# Shaping a minibinder for a Kiloniella PAS domain protein

The starting design is a helical minibinder of 64 residues, and it has no reliably predicted position on its target, a PAS domain-containing protein from Kiloniella. However plausible they look, all structures and binding effects here are computed, not measured.

The target sequence, possibly a single domain of the protein: MFDHWLSLPREGVLPLRSAFFPEKVPQILPSLIIYEMVAKDFIRFRLAGTAVRERMGFDPTGENYLNYVADERKEKASQSFFSVVQQPCGMRVVSNHGMSTGRKMFLEVFMLPLENDMSPNPIVLCQSNEIKPLGEEHFPDNARLENITIVRRDFIDIGAGVSDFKD

The starting binder: SEEYKKRVIAKVERYAASVREKKKENGESTDFSDEDISMLRSLFGAYFVFSDEEIDELVEKLLQ

In silico complex, binder last:
């Protein structure tokens, strides 16, 4: 994802949303998420790839990411997403997804900002992959995502420094 | 712009064709599933340039 992001046309530090075509990166598209930063309390799933949908157990498009974060952590989660678009900077997140069946999954998530030249709301481009133990596979079990817990955040300098944000 | 809309339509049409080709290679029907239709709608919606009505028409055309 990062090399493709670097290759995109831009006006200033950030690539333009209008220059990014998910369909041109079929190797990334299954793991891709586009977040729209609607408000401090509303981070909308704008696009979720097929692997993301299968892993979550539903199509999250249109839903608020913060619905899956514990109430006491929602503000910190929101602040971290806004740091990506405001600094601007990248972010690497390791998270734990708690499923309706009690199963837990670890995710590695990379986030990069886009300049949204197509609407007022900032855009975060995200690639989300499950961290599996070597040789382990998960078959669909009709589980649905119930909660997200952040294990670790690391900010990535993309030319404008990094946030000193702490959990 | 109408030119940008045409460019987006062409990209999503190529994706739809690739989905059909993969189904054919796997010996499956080339009909789009409900999940395929949902993904096509999401791809058009992610560009902020189409109304819901336009998306309905574009997806319906792809189902032919």
């Amino acid at each position: 994802m990062f090399d493709h992001w670097l290759s995109l046309p831009r006006e200033g530090v950030l690539p333009l949303r209008s220059a990014f075509f998910p369909e041109k990166v079929p190797q990334i598209l299954p793991s891709l998420i586009i977040y729209e930063m609607v408000a401090k309390d509303f981070i909308r799933f704008r696009l979720a790839g097929t692997a993301v949908r299968e892993r979550m157990g539903f199509d999250p498009t249109g839903e608020n990411y913060l619905n899956y974060v514990a109430d006491e952590r929602k503000e910190k989660a929101s602040q971290s997403f806004f740091s990506v678009v405001q600094q601007p900077c990248g972010m690497r997140v390791v998270s734990n997804h708690g499923m309706s069946t009690g199963r837990k999954m670890f995710l590695e998530v990379f986030m990069l900002p886009l300049e949204n030249d197509m609407s007022p709301n900032p855009i975060v481009l995200c690639q989300s992959n499950e961290i599996k133990p070597l040789g382990e596979e998960h078959f669909p079990d009709n589980a649905r995502l119930e909660n997200i817990t952040i294990v670790r955040r690391d900010f990535i300098d993309i030319g404008a420094g990094v946030s000193d944000f702490k959990d | 712009s109408e030119e940008y809309k045409k460019r987006v339509i062409a990209k999503v049409e190529r994706y739809a064709a690739s989905v059909r080709e993969k189904k054919k290679e796997n010996g499956e029907s080339t009909d789009f599933s409900d999940e395929d239709i949902s993904m096509l709608r999401s791809l058009f919606g992610a560009y902020f340039v189409f109304s819901d009505e336009e998306i309905d028409e574009l997806v319906e055309k792809l189902l032919q």

Each round mutates the running best, initially the starting design, and is judged against it.

## 1. What comes of E to R at position 35, S to Q at 42 and F to S at 48?

Predicted affinity falls, so the starting design stays. Binder positions 35 and 42 lie in the second helix, and 48 in the loop after it. Neither design can be placed reliably, so contacts offer no explanation.

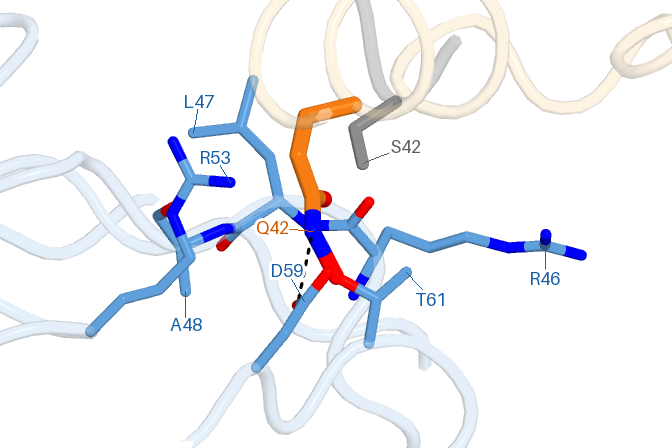
S to Q at position 42 near target R53, D59 and T61, with the old side chain gray, the new one orange and target residues blue. In every panel, a dashed line is a polar contact in that particular model; the text follows the consensus of the predictions, so the two can differ.

## 2. What about K to F at position 11 with F to I at 48?

Predicted affinity rises, and both mutations are carried forward. The binder now has a definite placement: its F11, in the first helix, rests against target F21 and P22, while its I48 meets target R46. An aromatic ring plausibly suits the nonpolar F21 patch better than a charged lysine, though neither mutation can be credited alone.

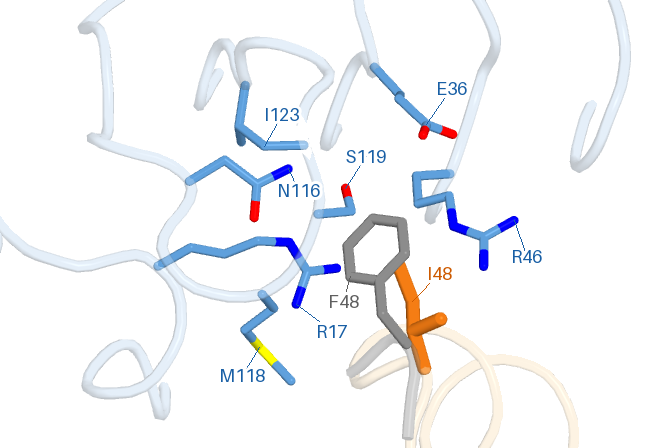
F to I at position 48, near target R17, R46 and M118.

## 3. How does Y to V at position 47 fare?

It is predicted to impair binding severely and is dropped. Binder Y47, at the end of the second helix, hydrogen-bonds to the backbone of target F20 and lies against target F21. Valine has neither the hydroxyl nor the reach, which may be why the variant's placement becomes uncertain.

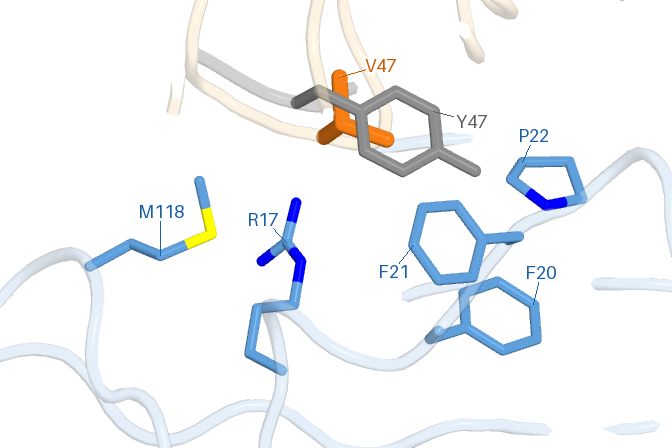
Y to V at position 47, beside target F20, F21 and P22.

## 4. What does I to G at position 48 do?

Predicted affinity is about the same, and the running best keeps isoleucine. Glycine gives up nearly all contact with target R46, while binder R14 gains a salt bridge to target E23. The gain may offset the loss.

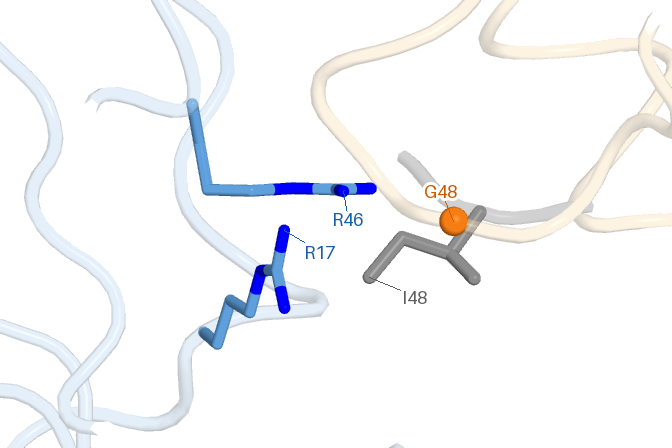
I to G at position 48, with target R17 and R46.

## 5. What follows from S to H at position 42 and A to L at 46?

Predicted affinity falls sharply, and neither mutation is kept. In the running best, S42 hydrogen-bonds to target R53, while A46 touches target L47 and bonds through its backbone to target R17. The variant has no dependable placement. Larger side chains may crowd this face of the second helix, but either mutation could be responsible.

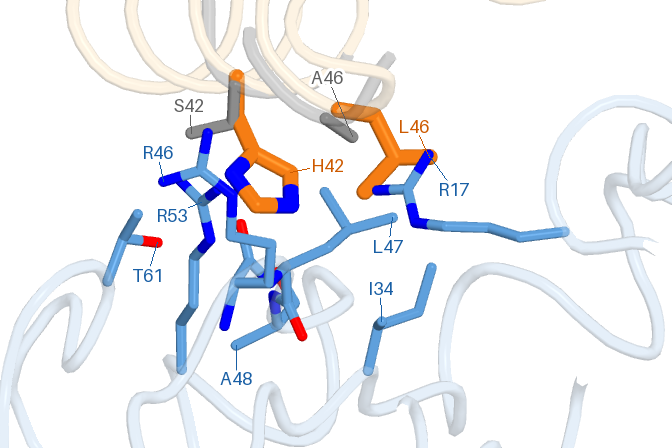
S to H at position 42 and A to L at 46, laid onto the earlier design's pose near target R17, L47 and R53.

## 6. How about V to I at position 8, M to L at 39 and A to M at 46?

Together they are predicted to impair binding and are set aside. Beforehand, binder V8 touches target F21, binder M39 meets target L29 and T50, and binder A46 sits against target L47. Afterwards the placement is uncertain. Enlarging position 46 again accompanies a loss, which suggests limited room there without proving it.

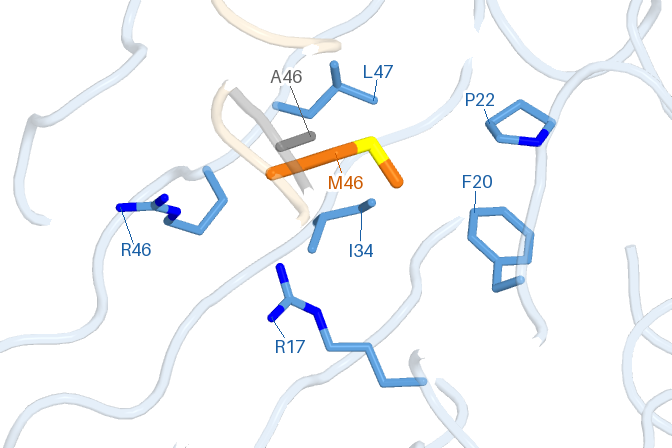
A to M at position 46, among target R17, F20 and L47.

## 7. What happens with S to V at position 38 and I to W at 48?

Predicted affinity hardly moves, so the running best stands. Binder V38 touches target D59 but cannot make serine's hydrogen bonds to target R53 and D59. Binder W48 spreads beyond target R46 to R17, M118, S119 and I123, and binder G45 gains a backbone hydrogen bond to target R46. These additions may simply balance the lost polar bonds.

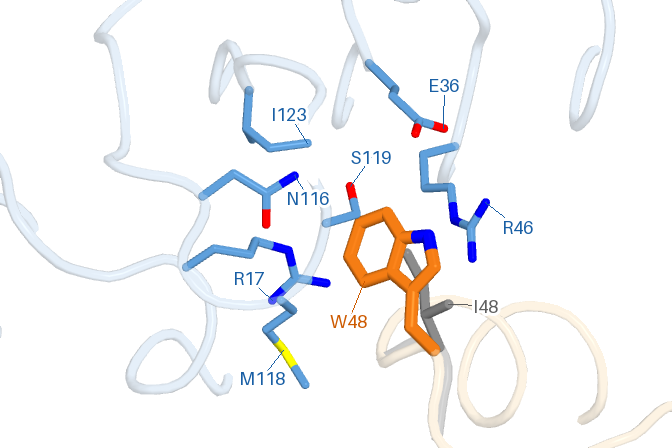
I to W at position 48, with target R17, R46, M118, S119 and I123.

## 8. Where does G to Y at position 45 lead?

Predicted affinity rises sharply, giving a new running best. Glycine, in the second helix, only grazes target R46. Tyrosine lies against target R46, T61 and G62, and its backbone hydrogen-bonds to R46. The ring probably covers surface that glycine leaves bare, and replacing flexible glycine may also steady the helix.

Elsewhere, binder S42 gains a hydrogen bond to target T61. The first helix trades some contact with target F21 and P22 for contact with target E23 and K24.

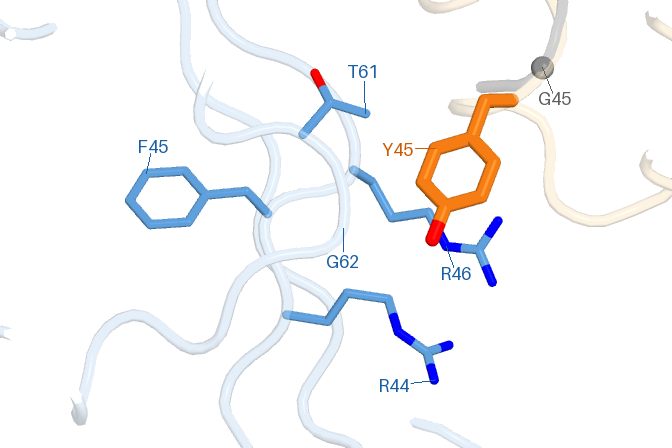
G to Y at position 45, near target R46, T61 and G62.

## 9. What is the effect of V to L at position 49?

The mutation is predicted to impair binding greatly, so valine stays. Either residue in this loop position touches target M118. Binder M39 gains contact with target T50 and binder Y47 loses target P22, but these small shifts do not explain so large a fall.

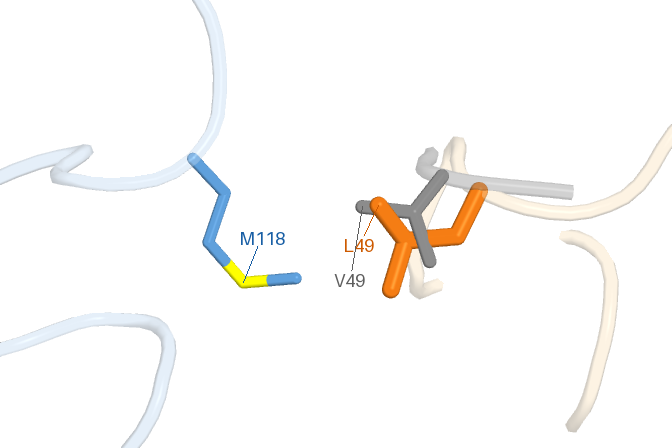
V to L at position 49, beside target M118.

## 10. How does L to F at position 43 turn out?

Predicted affinity falls steeply, and leucine is retained. From the second helix, binder L43 nestles against target E23 and L29. With phenylalanine the binder can no longer be placed with confidence, perhaps because a rigid ring is too bulky for that space.

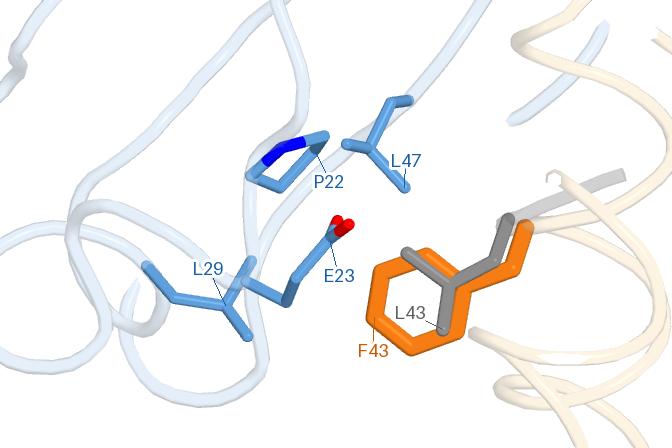
L to F at position 43, among target E23, L29 and L47.

## 11. What does R to K at position 7 bring?

It brings a large fall in predicted affinity and is not adopted. In the first helix, lysine makes fuller contact with target F21 than arginine does. Binder R14 gains a salt bridge to target E23 while binder Y15 and L43 lose touch with that residue, and binder F11 shifts from target K24 to P22. This mixed exchange gives no clear cause.

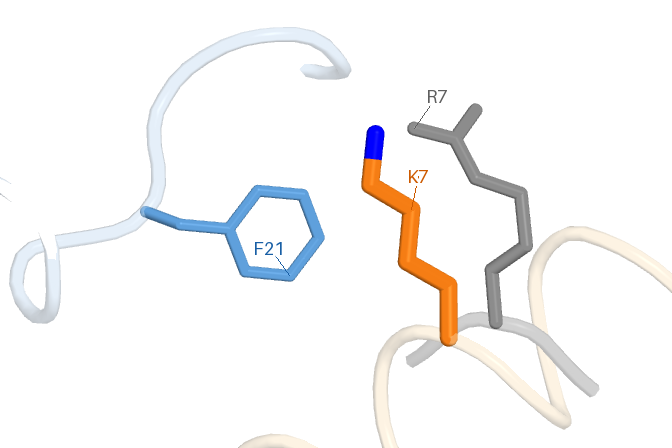
R to K at position 7, beside target F21.

## 12. What does I to G at position 48 do in the current running best?

This time it is predicted to impair binding heavily, and isoleucine stays. Contact with target R46 again fades and binder R14 again pairs with target E23, but among other shifts, binder Y4 loses its hydrogen bond to the backbone of target S18. The running best differs from that of round 4 only at position 45, so the cost of glycine appears to depend on its neighbours.

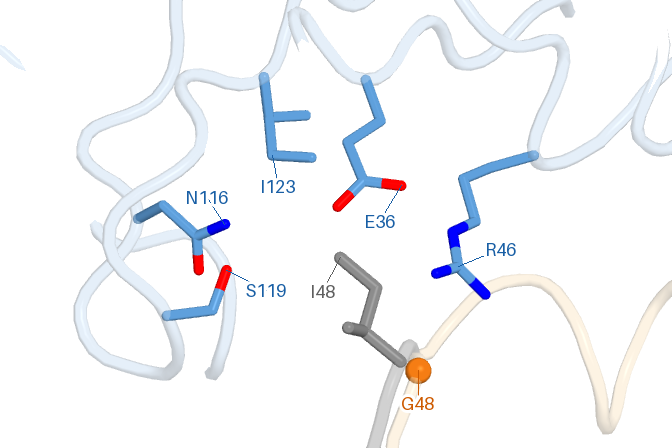
I to G at position 48, near target R46, S119 and I123.

## 13. What about Y to L at position 4, R to K at 7 and E to K at 60?

The combination is predicted to improve binding, and all three mutations are carried forward. Binder L4 keeps contact with target S18 and M118 but gives up tyrosine's hydrogen bond and its contact with target F21, which binder K7 and V8 now touch. Binder R14 gains the salt bridge to target E23. Position 60, in the third helix, has no lasting target contact before or after.

Lysine at 7 is costly alone in round 11, so its companions evidently matter. A smaller residue at 4 may let the first helix settle differently, though an indirect effect of K60 cannot be excluded.

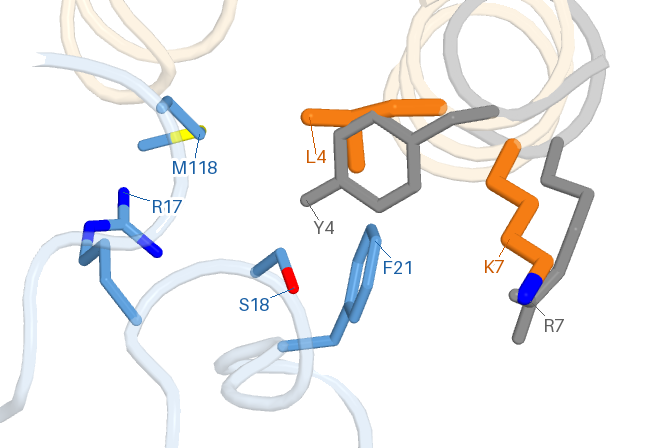
Y to L at position 4 and R to K at 7, with target S18, F21 and M118.

## 14. How do S to Q at position 38 and I to S at 48 fare?

Predicted affinity falls a long way, and both are discarded. Binder Q38 only brushes target R53 and D59, where serine forms hydrogen bonds. Binder S48 hydrogen-bonds to target R46 but loses isoleucine's packing against target R46 and M118. The new bond seemingly cannot repay the combined losses.

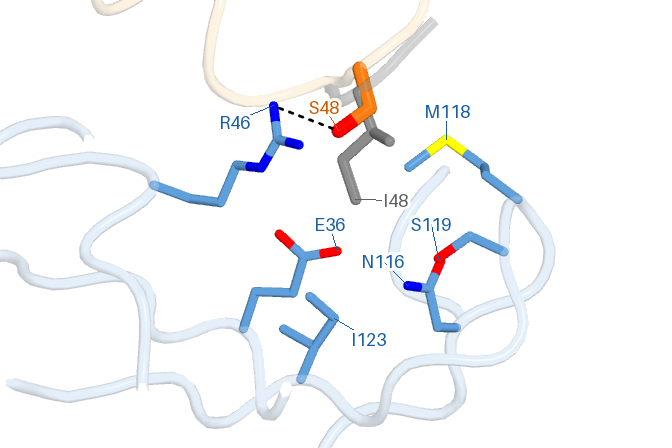
I to S at position 48, near target R46 and M118.

## 15. What comes of Y to W at position 45?

Predicted affinity rises, and tryptophan joins the running best. It touches the same target residues as tyrosine, R44, R46, T61 and G62, and keeps the backbone hydrogen bond to R46. Binder S42 loses its bond to target T61. The broader ring may cover this patch more fully, although the contacts alone do not show why it helps.

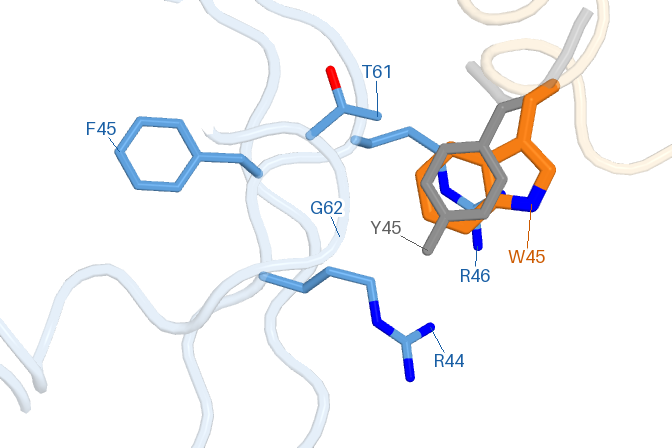
Y to W at position 45, with target R44, R46, T61 and G62.

## 16. What happens with L to V at position 4?

This is predicted to impair binding badly, so leucine remains. Valine scarcely reaches target S18 and M118, and binder I48 slips from target M118 to S119. Its shorter side chain and poorer fit to a helix are both plausible causes.

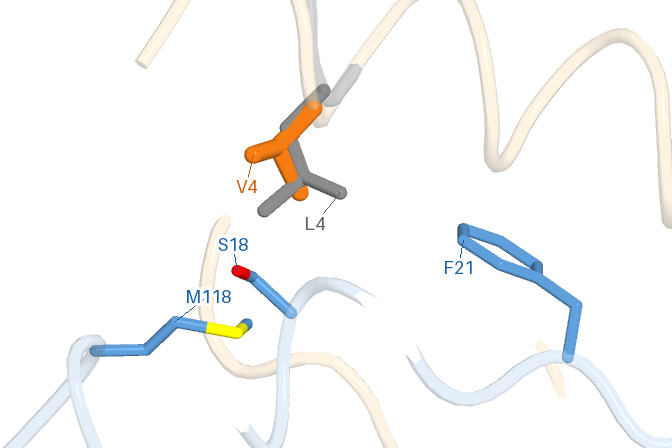
L to V at position 4, near target S18, F21 and M118.

## The resulting design

The best design overall comes from round 15, with predicted binding far better than at the start and a confidently modelled interface. Its new residues are L4, K7, F11, W45, I48 and K60.

Its sequence: SEELKKKVIAFVERYAASVREKKKENGESTDFSDEDISMLRSLFWAYIVFSDEEIDELVKKLLQ

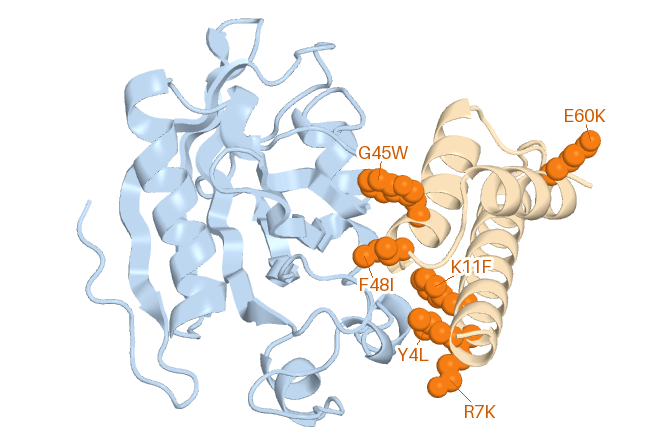
The whole final complex, with the target pale blue, the binder pale orange and side chains that differ from the start as orange spheres.

## What this target wants from a binder

The predictions favor a large aromatic at binder position 45, preferably tryptophan, against target R44, R46, T61 and G62. They also favor tyrosine at 47, bonding to the backbone of target F20, and leucine at 43, against target L29 and L47. Serines at 38 and 42, which hydrogen-bond to target R53, and a compact alanine at 46 look suitable too, though that evidence comes from combined mutations.

On the first helix, the favored arrangement gathers binder K7, V8 and F11 around target F21 and pairs binder R14 with target E23. Nonpolar side chains at 4 and 48 are long enough to reach target M118.

The predictions argue against valine at 4 or 47, phenylalanine at 43, leucine at 49 and probably extra bulk at 46. Glycine at 48 and lysine at 7 fare differently as the surrounding design changes, so each needs judging in the sequence where it will be used.